# Editing a nanobody against a tRNA-intron lyase

The target was a tRNA-intron lyase from Tubulinosematidae, possibly a single domain of it: MDDELIKYKLNRVREYFEKRLFIVKDGLKYGCDFILYTDDPSKVHSKYAVLVDRGQNLLNIMAVQRVINTVRKVLIFVYFFNEEIIITKIERFNL

The starting nanobody, numbered sequentially along its chain, was: DVQLQASGGGSVQAGGSLRLSCVASQNIFIKSPMGWYRQVPGSQRERVALIFEFLPSAAGSVEGRFTISRDNAKNSIYLQMNNLKPEDSAVYYCRAIRNNDYWGQGTQVTVSS

Predicted structure:
């Protein structure tokens, strides 16, 4: 996926959450695209981490999920279907 | 137009619990944020809890004590308030955000020590 397409998708996803009253910050230190605060970051800890689909393989997504779960955040995976944003929760897989 | 009807307020001693309900007059679009705010006289309304799809949140001051939930079949959201403190006393308003910003009439919560 080229850099311009990824930048476009990231901007769309940032706007999606901002319109829904989230404060969106960079998530790079957690291996994800964004972290979401539900109020002023000085008042709350971030609760959600966002990873936007770019064709990652399952093992890479699972590795991010393990990091995010260790810091007690919920991982949200975001993809596009027919130009619509679809969000889903990535939960720990247990055998 | 969406009308919101909040209920469940009342008086309770510190440490007690209350559950607030907010019923919408029309089917609330699931992709719209809904939540609870509270206001004491002389202050601005403050956000208490918000829910968007499967993403609930609560303000830091009530985290761990208040839980927001949604029942789409009943066009309702709820605020379960546990371990209430006197500083939780306020008028609680429900809010829905779609094309416009909709507010309920509020319900009084009074917590005595």
């Amino acid at each position: 996926m080229d850099d311009e397409l990824i930048k476009y998708k990231l901007n769309r996803v940032r706007e999606y959450f901002e319109k829904r009253l989230f404060i969106v910050k960079d998530g790079l230190k957690y291996g994800c695209d964004f972290i979401l605060y539900t109020d002023d970051p000085s008042k709350v800890h971030s609760k959600y981490a966002v990873l936007v689909d770019r064709g990652q393989n399952l093992l890479n997504i699972m590795a991010v999920q393990r990091v995010i779960n260790t810091v007690r955040k919920v991982l949200i995976f975001v993809y596009f279907f027919n130009e619509e944003i679809i969000i889903t929760k990535i939960e720990r897989f247990n055998l | 137009d969406v009308q919101l009807q909040a209920s469940g307020g009342g008086s309770v001693q510190a440490g007690g619990s209350l559950r607030l309900s907010c019923v919408a007059s029309q089917n609330i679009f699931i992709k719209s944020p809904m939540g609870w705010y509270r206001q004491v006289p002389g202050s601005q309304r403050e956000r208490v809890a918000l829910i968007f799809e499967f993403l609930p949140s609560a303000a830091g001051s009530v985290e761990g004590r208040f839980t927001i939930s949604r029942d789409n079949a009943k066009n309702s959201i709820y605020l379960q308030m546990n371990n209430l403190k006197p500083e939780d006393s306020a008028v609680y308003y429900c809010r829905a955000i779609r094309n416009n910003d909709y507010w309920g009439q509020g319900t009084q919560v009074t917590v005595s020590s």

Every structure and binding outcome here came from computation, and none was measured.

## L55P

We began with L55P in the binder's CDR2, and the predicted effect was negative. Proline restricts the backbone and gives up leucine's reach. Neither this variant nor the starting design could be placed reliably on the target, so contacts offered no explanation. The starting design remained our template, the best so far and the base for the next edit.

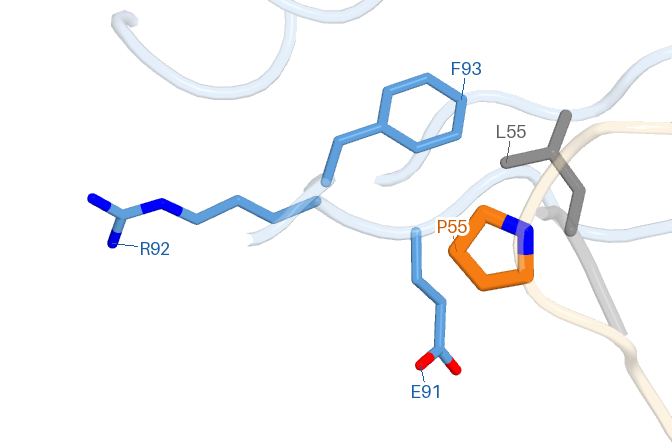
L55P near target E91, R92 and F93, with the old binder laid onto the new pose, the old side chain gray, the new one orange and target residues blue. Throughout, dashed lines are the polar contacts of just the one model drawn; only those that persist from model to model count as bonds in the text.

## S57A

S57A, also in CDR2, was computed to be unfavorable. It removed a hydroxyl and left a small nonpolar side chain. The pose stayed uncertain, so we could not point to any lost bond.

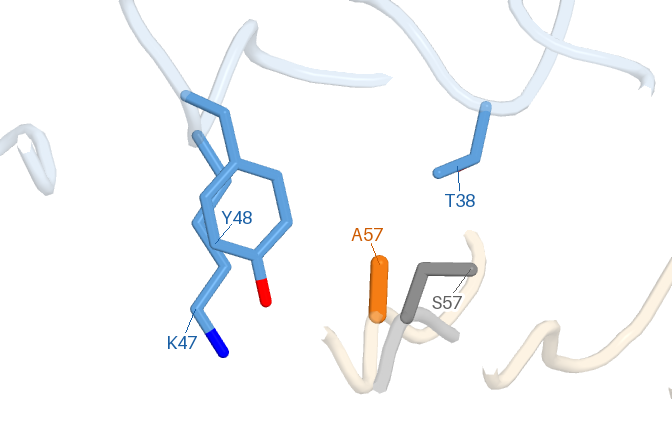
S57A with target T38, K47 and Y48.

## P56Y+S57E+A59P

For P56Y+S57E+A59P, the predicted effect was negative. CDR2 gained an aromatic ring and a negative charge, and its proline moved along the chain. No dependable pose emerged to tell us why this cost anything.

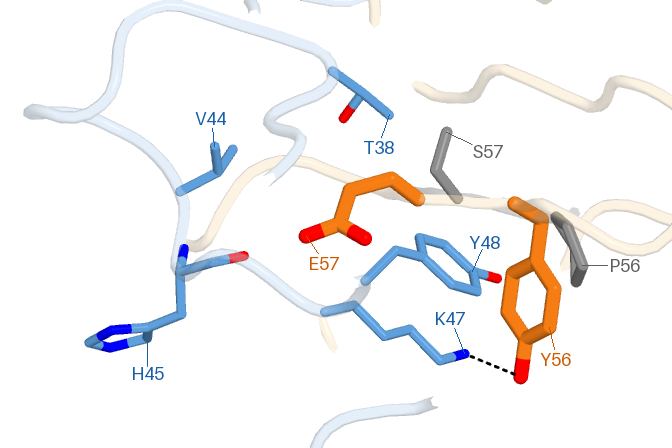
P56Y and S57E with target T38, V44, H45, K47 and Y48.

## F54T+L55M+A59M

F54T+L55M+A59M was computed to be unfavorable. It traded a CDR2 ring for a small polar group and added flexible methionines. Its placement was unresolved, and we kept the template.

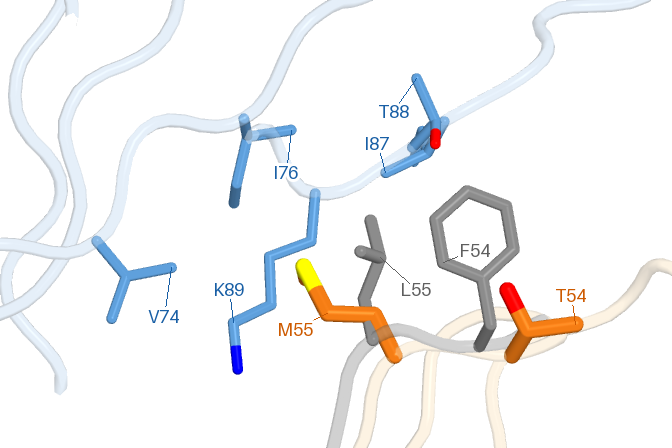
F54T and L55M near target I76, I87, T88 and K89, with the old binder laid onto the new pose.

## P33F

Turning to CDR1, P33F had a negative predicted effect. Replacing proline with a large aromatic residue did not settle the binder on the target, and the reason for the decline stayed open.

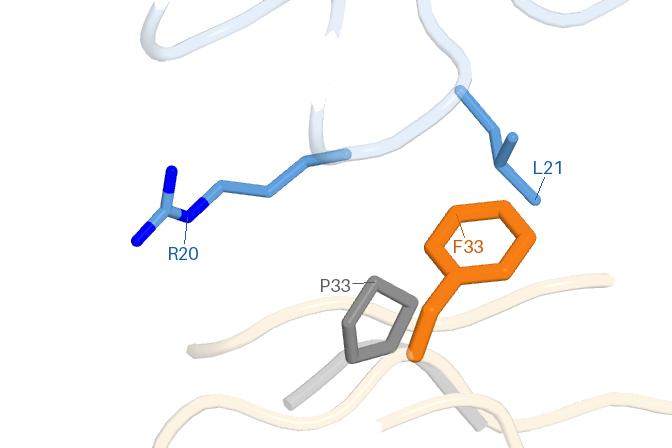
P33F with target R20 and L21.

## S57D

Back in CDR2, S57D was computed to be unfavorable. Aspartate brought a short, acidic side chain, but we had no trustworthy pose in which to look for its partner.

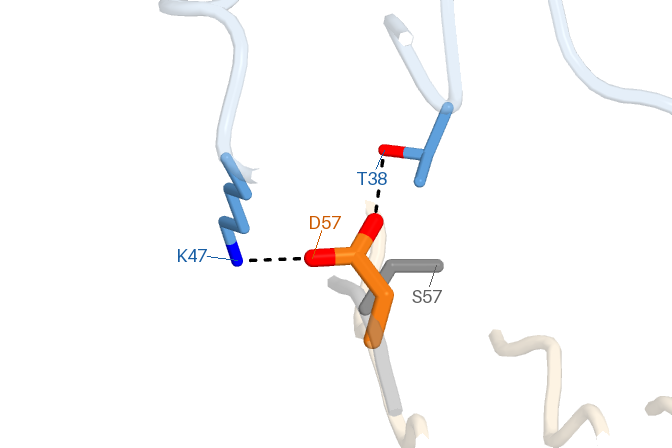
S57D with target T38 and K47.

## F29V+E53G+P56S

With F29V+E53G+P56S, the predicted effect was negative. The first edit shrank a hydrophobic residue in CDR1, while the others probably loosened CDR2. The binding geometry remained unclear, as did each edit's share in the result.

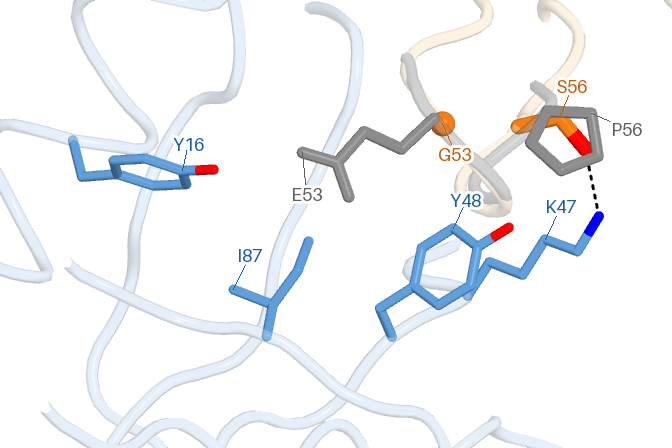
E53G and P56S with target Y16, K47, Y48 and I87.

## K31R+L50V

K31R+L50V was computed to be unfavorable. These were conservative edits, preserving a positive charge in CDR1 and shortening a hydrophobic side chain in CDR2. There were no reliable contacts to interpret.

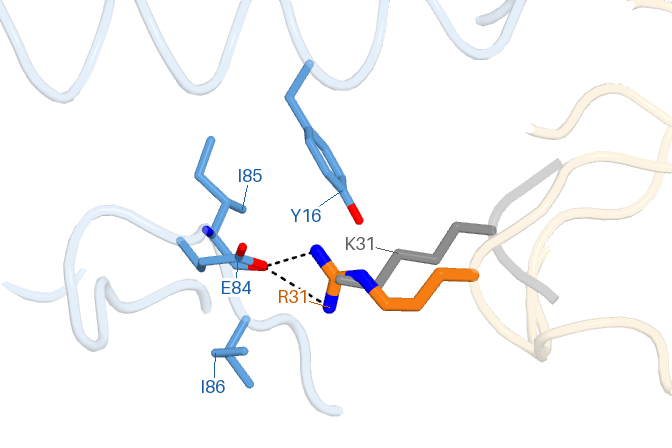
K31R with target Y16, E84, I85 and I86.

## E53G+N99G

The predicted effect of E53G+N99G was negative. Glycines replaced polar residues in CDR2 and CDR3, allowing more backbone freedom. The pose was still undetermined, and the starting design was still the template.

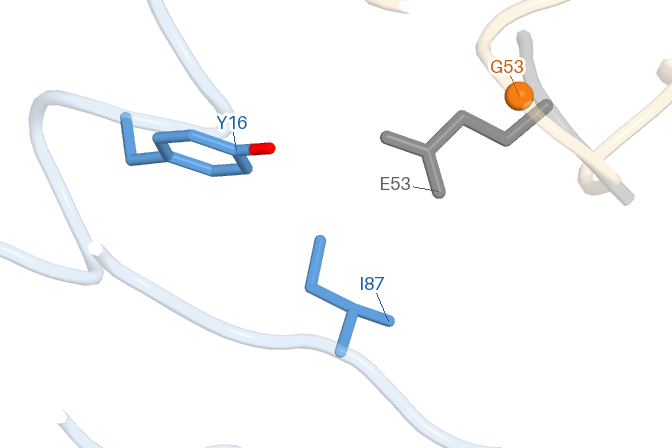
E53G with target Y16 and I87.

## P33T+P56S

P33T+P56S was computed to be strongly favorable, and it became the template. Now we had a credible interface. In CDR1, the binder's T33 lay against R20 on a target helix and hydrogen-bonded to its backbone. In CDR2, S56 made backbone hydrogen bonds with K47 and Y48 on a target strand.

Why might this have helped? Proline has no amide hydrogen to donate and limits backbone shape, so replacing it may have let both loops fit. Yet removing proline had been unfavorable in P33F, and so had P56S in different company. The credit therefore belonged to the pair.

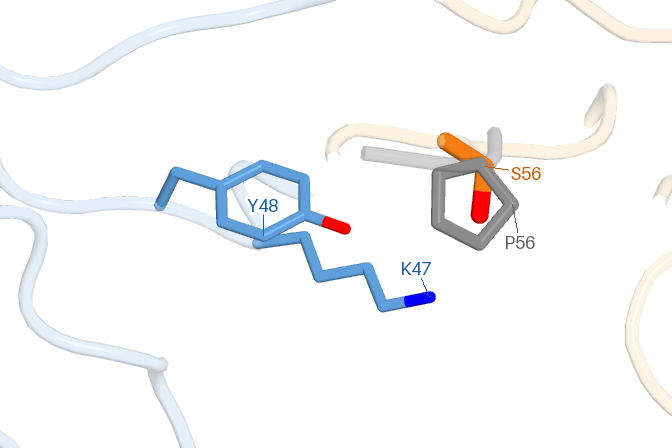
P56S with target K47 and Y48.

## L55A

L55A had a large negative predicted effect. In the template, this CDR2 leucine nestled against the target's F22, Y48 and I76, a hydrophobic patch spanning a loop and neighboring strands. With alanine, the binder no longer had a well-defined pose. Because this was a lone edit, it suggested that L55 was an anchor and that a methyl group was too short to replace it.

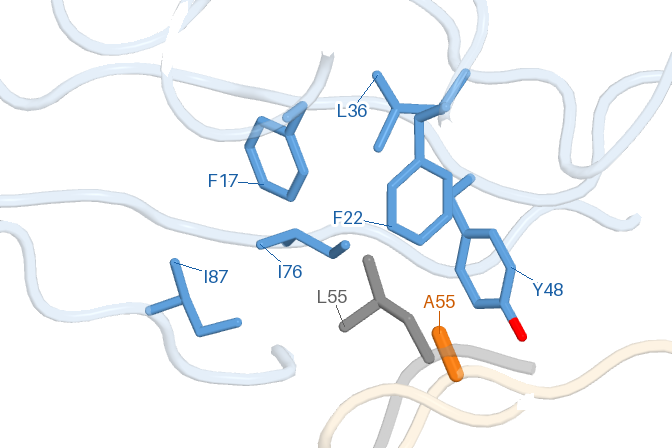
L55A with target F17, F22, L36, Y48, I76 and I87.

## L50F+L55F+S57D

L50F+L55F+S57D was computed to be unfavorable, although CDR2 gained contacts. The binder's F55 kept the leucine's partners and also reached target F17 and I87. F50 still touched target T38 but exchanged L21 for F22. D57 retained serine's hydrogen bond and packing with T38, and both it and binder E63 formed salt bridges with target K47.

Meanwhile, binder T33 stopped resting against target R20, and binder S56 lost its backbone bond to K47. Perhaps the larger side chains shifted the loops at the expense of those interactions. We kept the template.

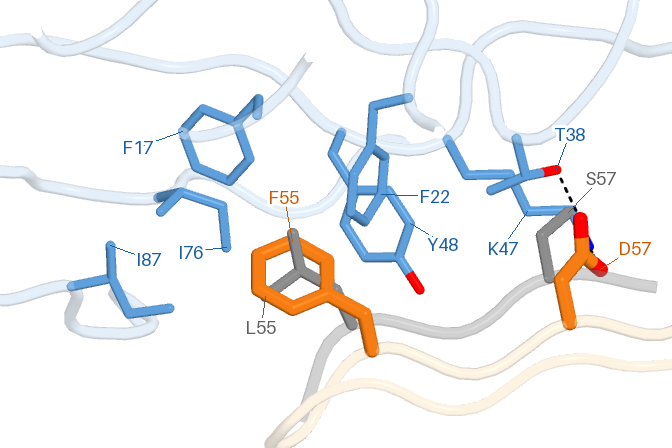
L55F and S57D with target F17, F22, T38, K47, Y48, I76 and I87.

## S57G

For S57G, the predicted effect was strongly positive, giving us a new template. The CDR2 serine had touched and hydrogen-bonded to target T38, whereas glycine only grazed T38 and K47. The gains came elsewhere. The binder's framework R47 bonded to the backbone of target L21, its L50 reached target F22, and its G60 made a backbone hydrogen bond to target D39.

Losing the side chain, or gaining glycine's backbone freedom, probably let the surrounding surface sit better. That reading also fitted S57A, since even a methyl group takes up room and restricts the backbone.

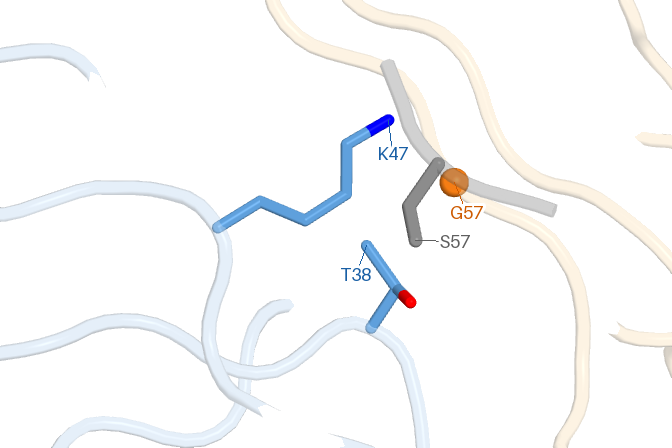
S57G with target T38 and K47.

## E53P+S56T+G57F

E53P+S56T+G57F was computed to be highly unfavorable and was not kept. Before these CDR2 edits, binder E53 brushed target Y16 and I87, S56 made its backbone bonds to K47 and Y48, and G57 sat lightly by T38 and K47. Afterward, the pose became uncertain. A ring in place of glycine was a plausible cause, but the rigid proline or branched threonine could also have distorted the loop.

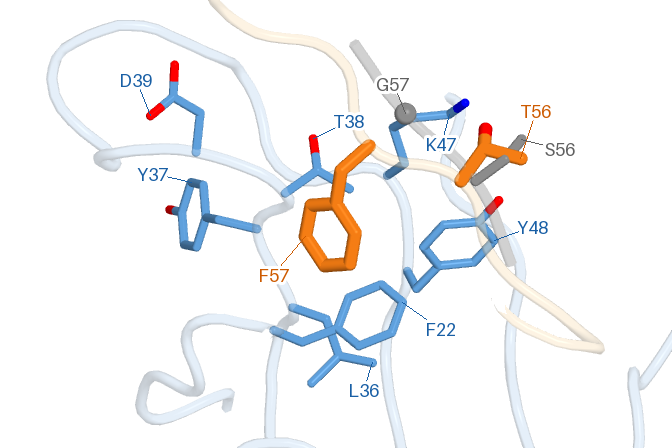
S56T and G57F near target F22, T38, D39, K47 and Y48, with the variant laid onto the earlier design's pose.

## S32A+A58Q+I97V

S32A+A58Q+I97V had a positive predicted effect and became the template. Binder position 32, in CDR1, had no lasting target contact before or after. In CDR2, Q58 gave up alanine's backbone bond to target T38 and only skimmed T38 and V44. In CDR3, the smaller V97 settled against target L21, which isoleucine had not steadily reached.

Elsewhere, binder R47 came to rest against target D39, and binder L50 against T38. The binder's G60 swapped its bond to D39 for a backbone-to-backbone bond with target K43. This looked like a small reseating along the target's loops, though no edit could be credited alone.

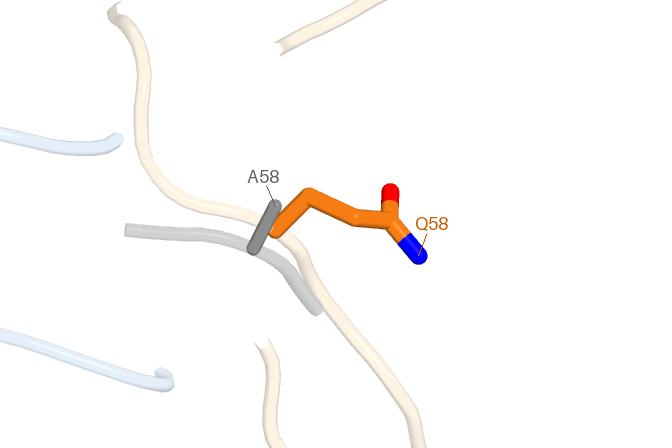
A58Q, with no target residue close enough to be drawn.

## G57L+R95T

G57L+R95T was computed to be very unfavorable. In CDR2, leucine pressed against target L21, F22 and T38, where glycine had made only glancing contact with T38 and K47. In CDR3, threonine lost arginine's faint touch on target L21. Binder L55 gained contact with target I87, while binder S56 and Q58 added hydrogen bonds to K47 and T38, respectively.

However, binder T33 lost both its bond to target R20 and its packing with R20 and L21. The leucine may have wedged CDR1 away, although R95T could have contributed. The template stood.

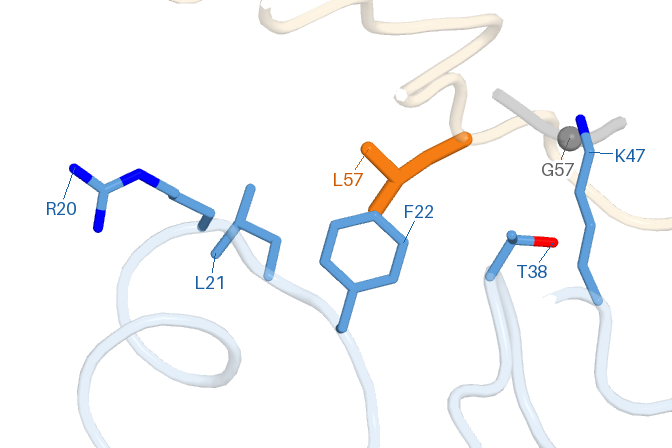
G57L with target R20, L21, F22, T38 and K47.

## E53I+G57T

For E53I+G57T, both in CDR2, the predicted effect was large and negative. The binder's I53 touched target Y16 and I87 as weakly as glutamate had. T57 leaned on target T38, while binder R47 lost its packing with target D39 and binder L50 lost F22. Those contacts had appeared in templates carrying G57, which suggested that a side chain here obstructed its neighbors, though E53I was not tested alone.

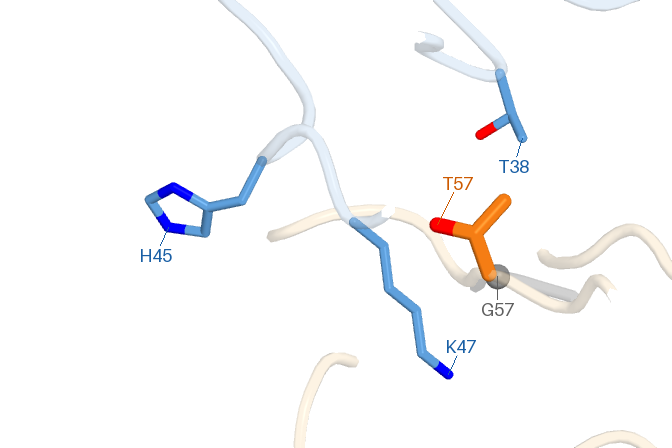
G57T with target T38, H45 and K47.

## The overall best design

The best design carried S32A+P33T+P56S+S57G+A58Q+I97V. It was computed to be far more favorable than the start, with a confidently modelled interface.

Its sequence was: DVQLQASGGGSVQAGGSLRLSCVASQNIFIKATMGWYRQVPGSQRERVALIFEFLSGQAGSVEGRFTISRDNAKNSIYLQMNNLKPEDSAVYYCRAVRNNDYWGQGTQVTVSS

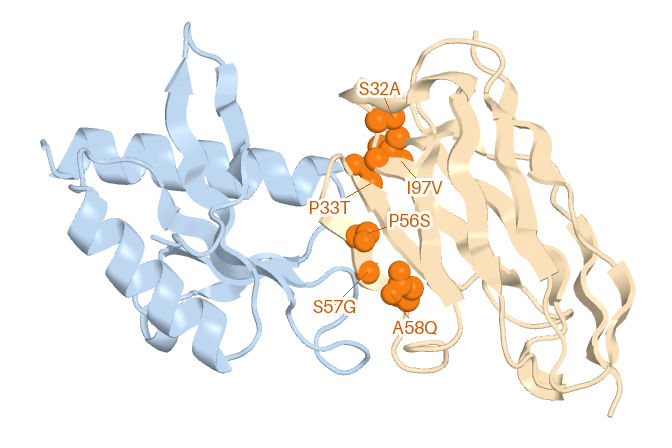
The final complex, with the target pale blue, the binder pale orange and side chains that differ from the start as orange spheres.

## What this target wanted

The predictions favored a hydrophobic core supplied by CDR2. Binder L55 covered target F22, Y48 and I76, and had the clearest evidence of being an anchor. Beside it, the ring of F54 lay across target I76, I87, T88 and K89, and that of F52 met Y16, R20 and F22. Medium aliphatic side chains completed the packing, with binder L50 against target L21, F22 and T38, and binder V97 against L21.

Around this core, the predictions favored hydrogen bonds involving backbone. Small polar residues in place of proline suited binder position 33, by target R20, and position 56, by K47 and Y48. In the framework, the long polar R47 bonded to the backbone of target L21 and T38, and G60 paired with target K43. At binder position 57, only glycine was favored among the substitutions tried.

The things to avoid, by these predictions, were trimming L55 to alanine, restoring a side chain at 57, and adding bulk or salt bridges at the expense of the contacts made by binder T33 and S56.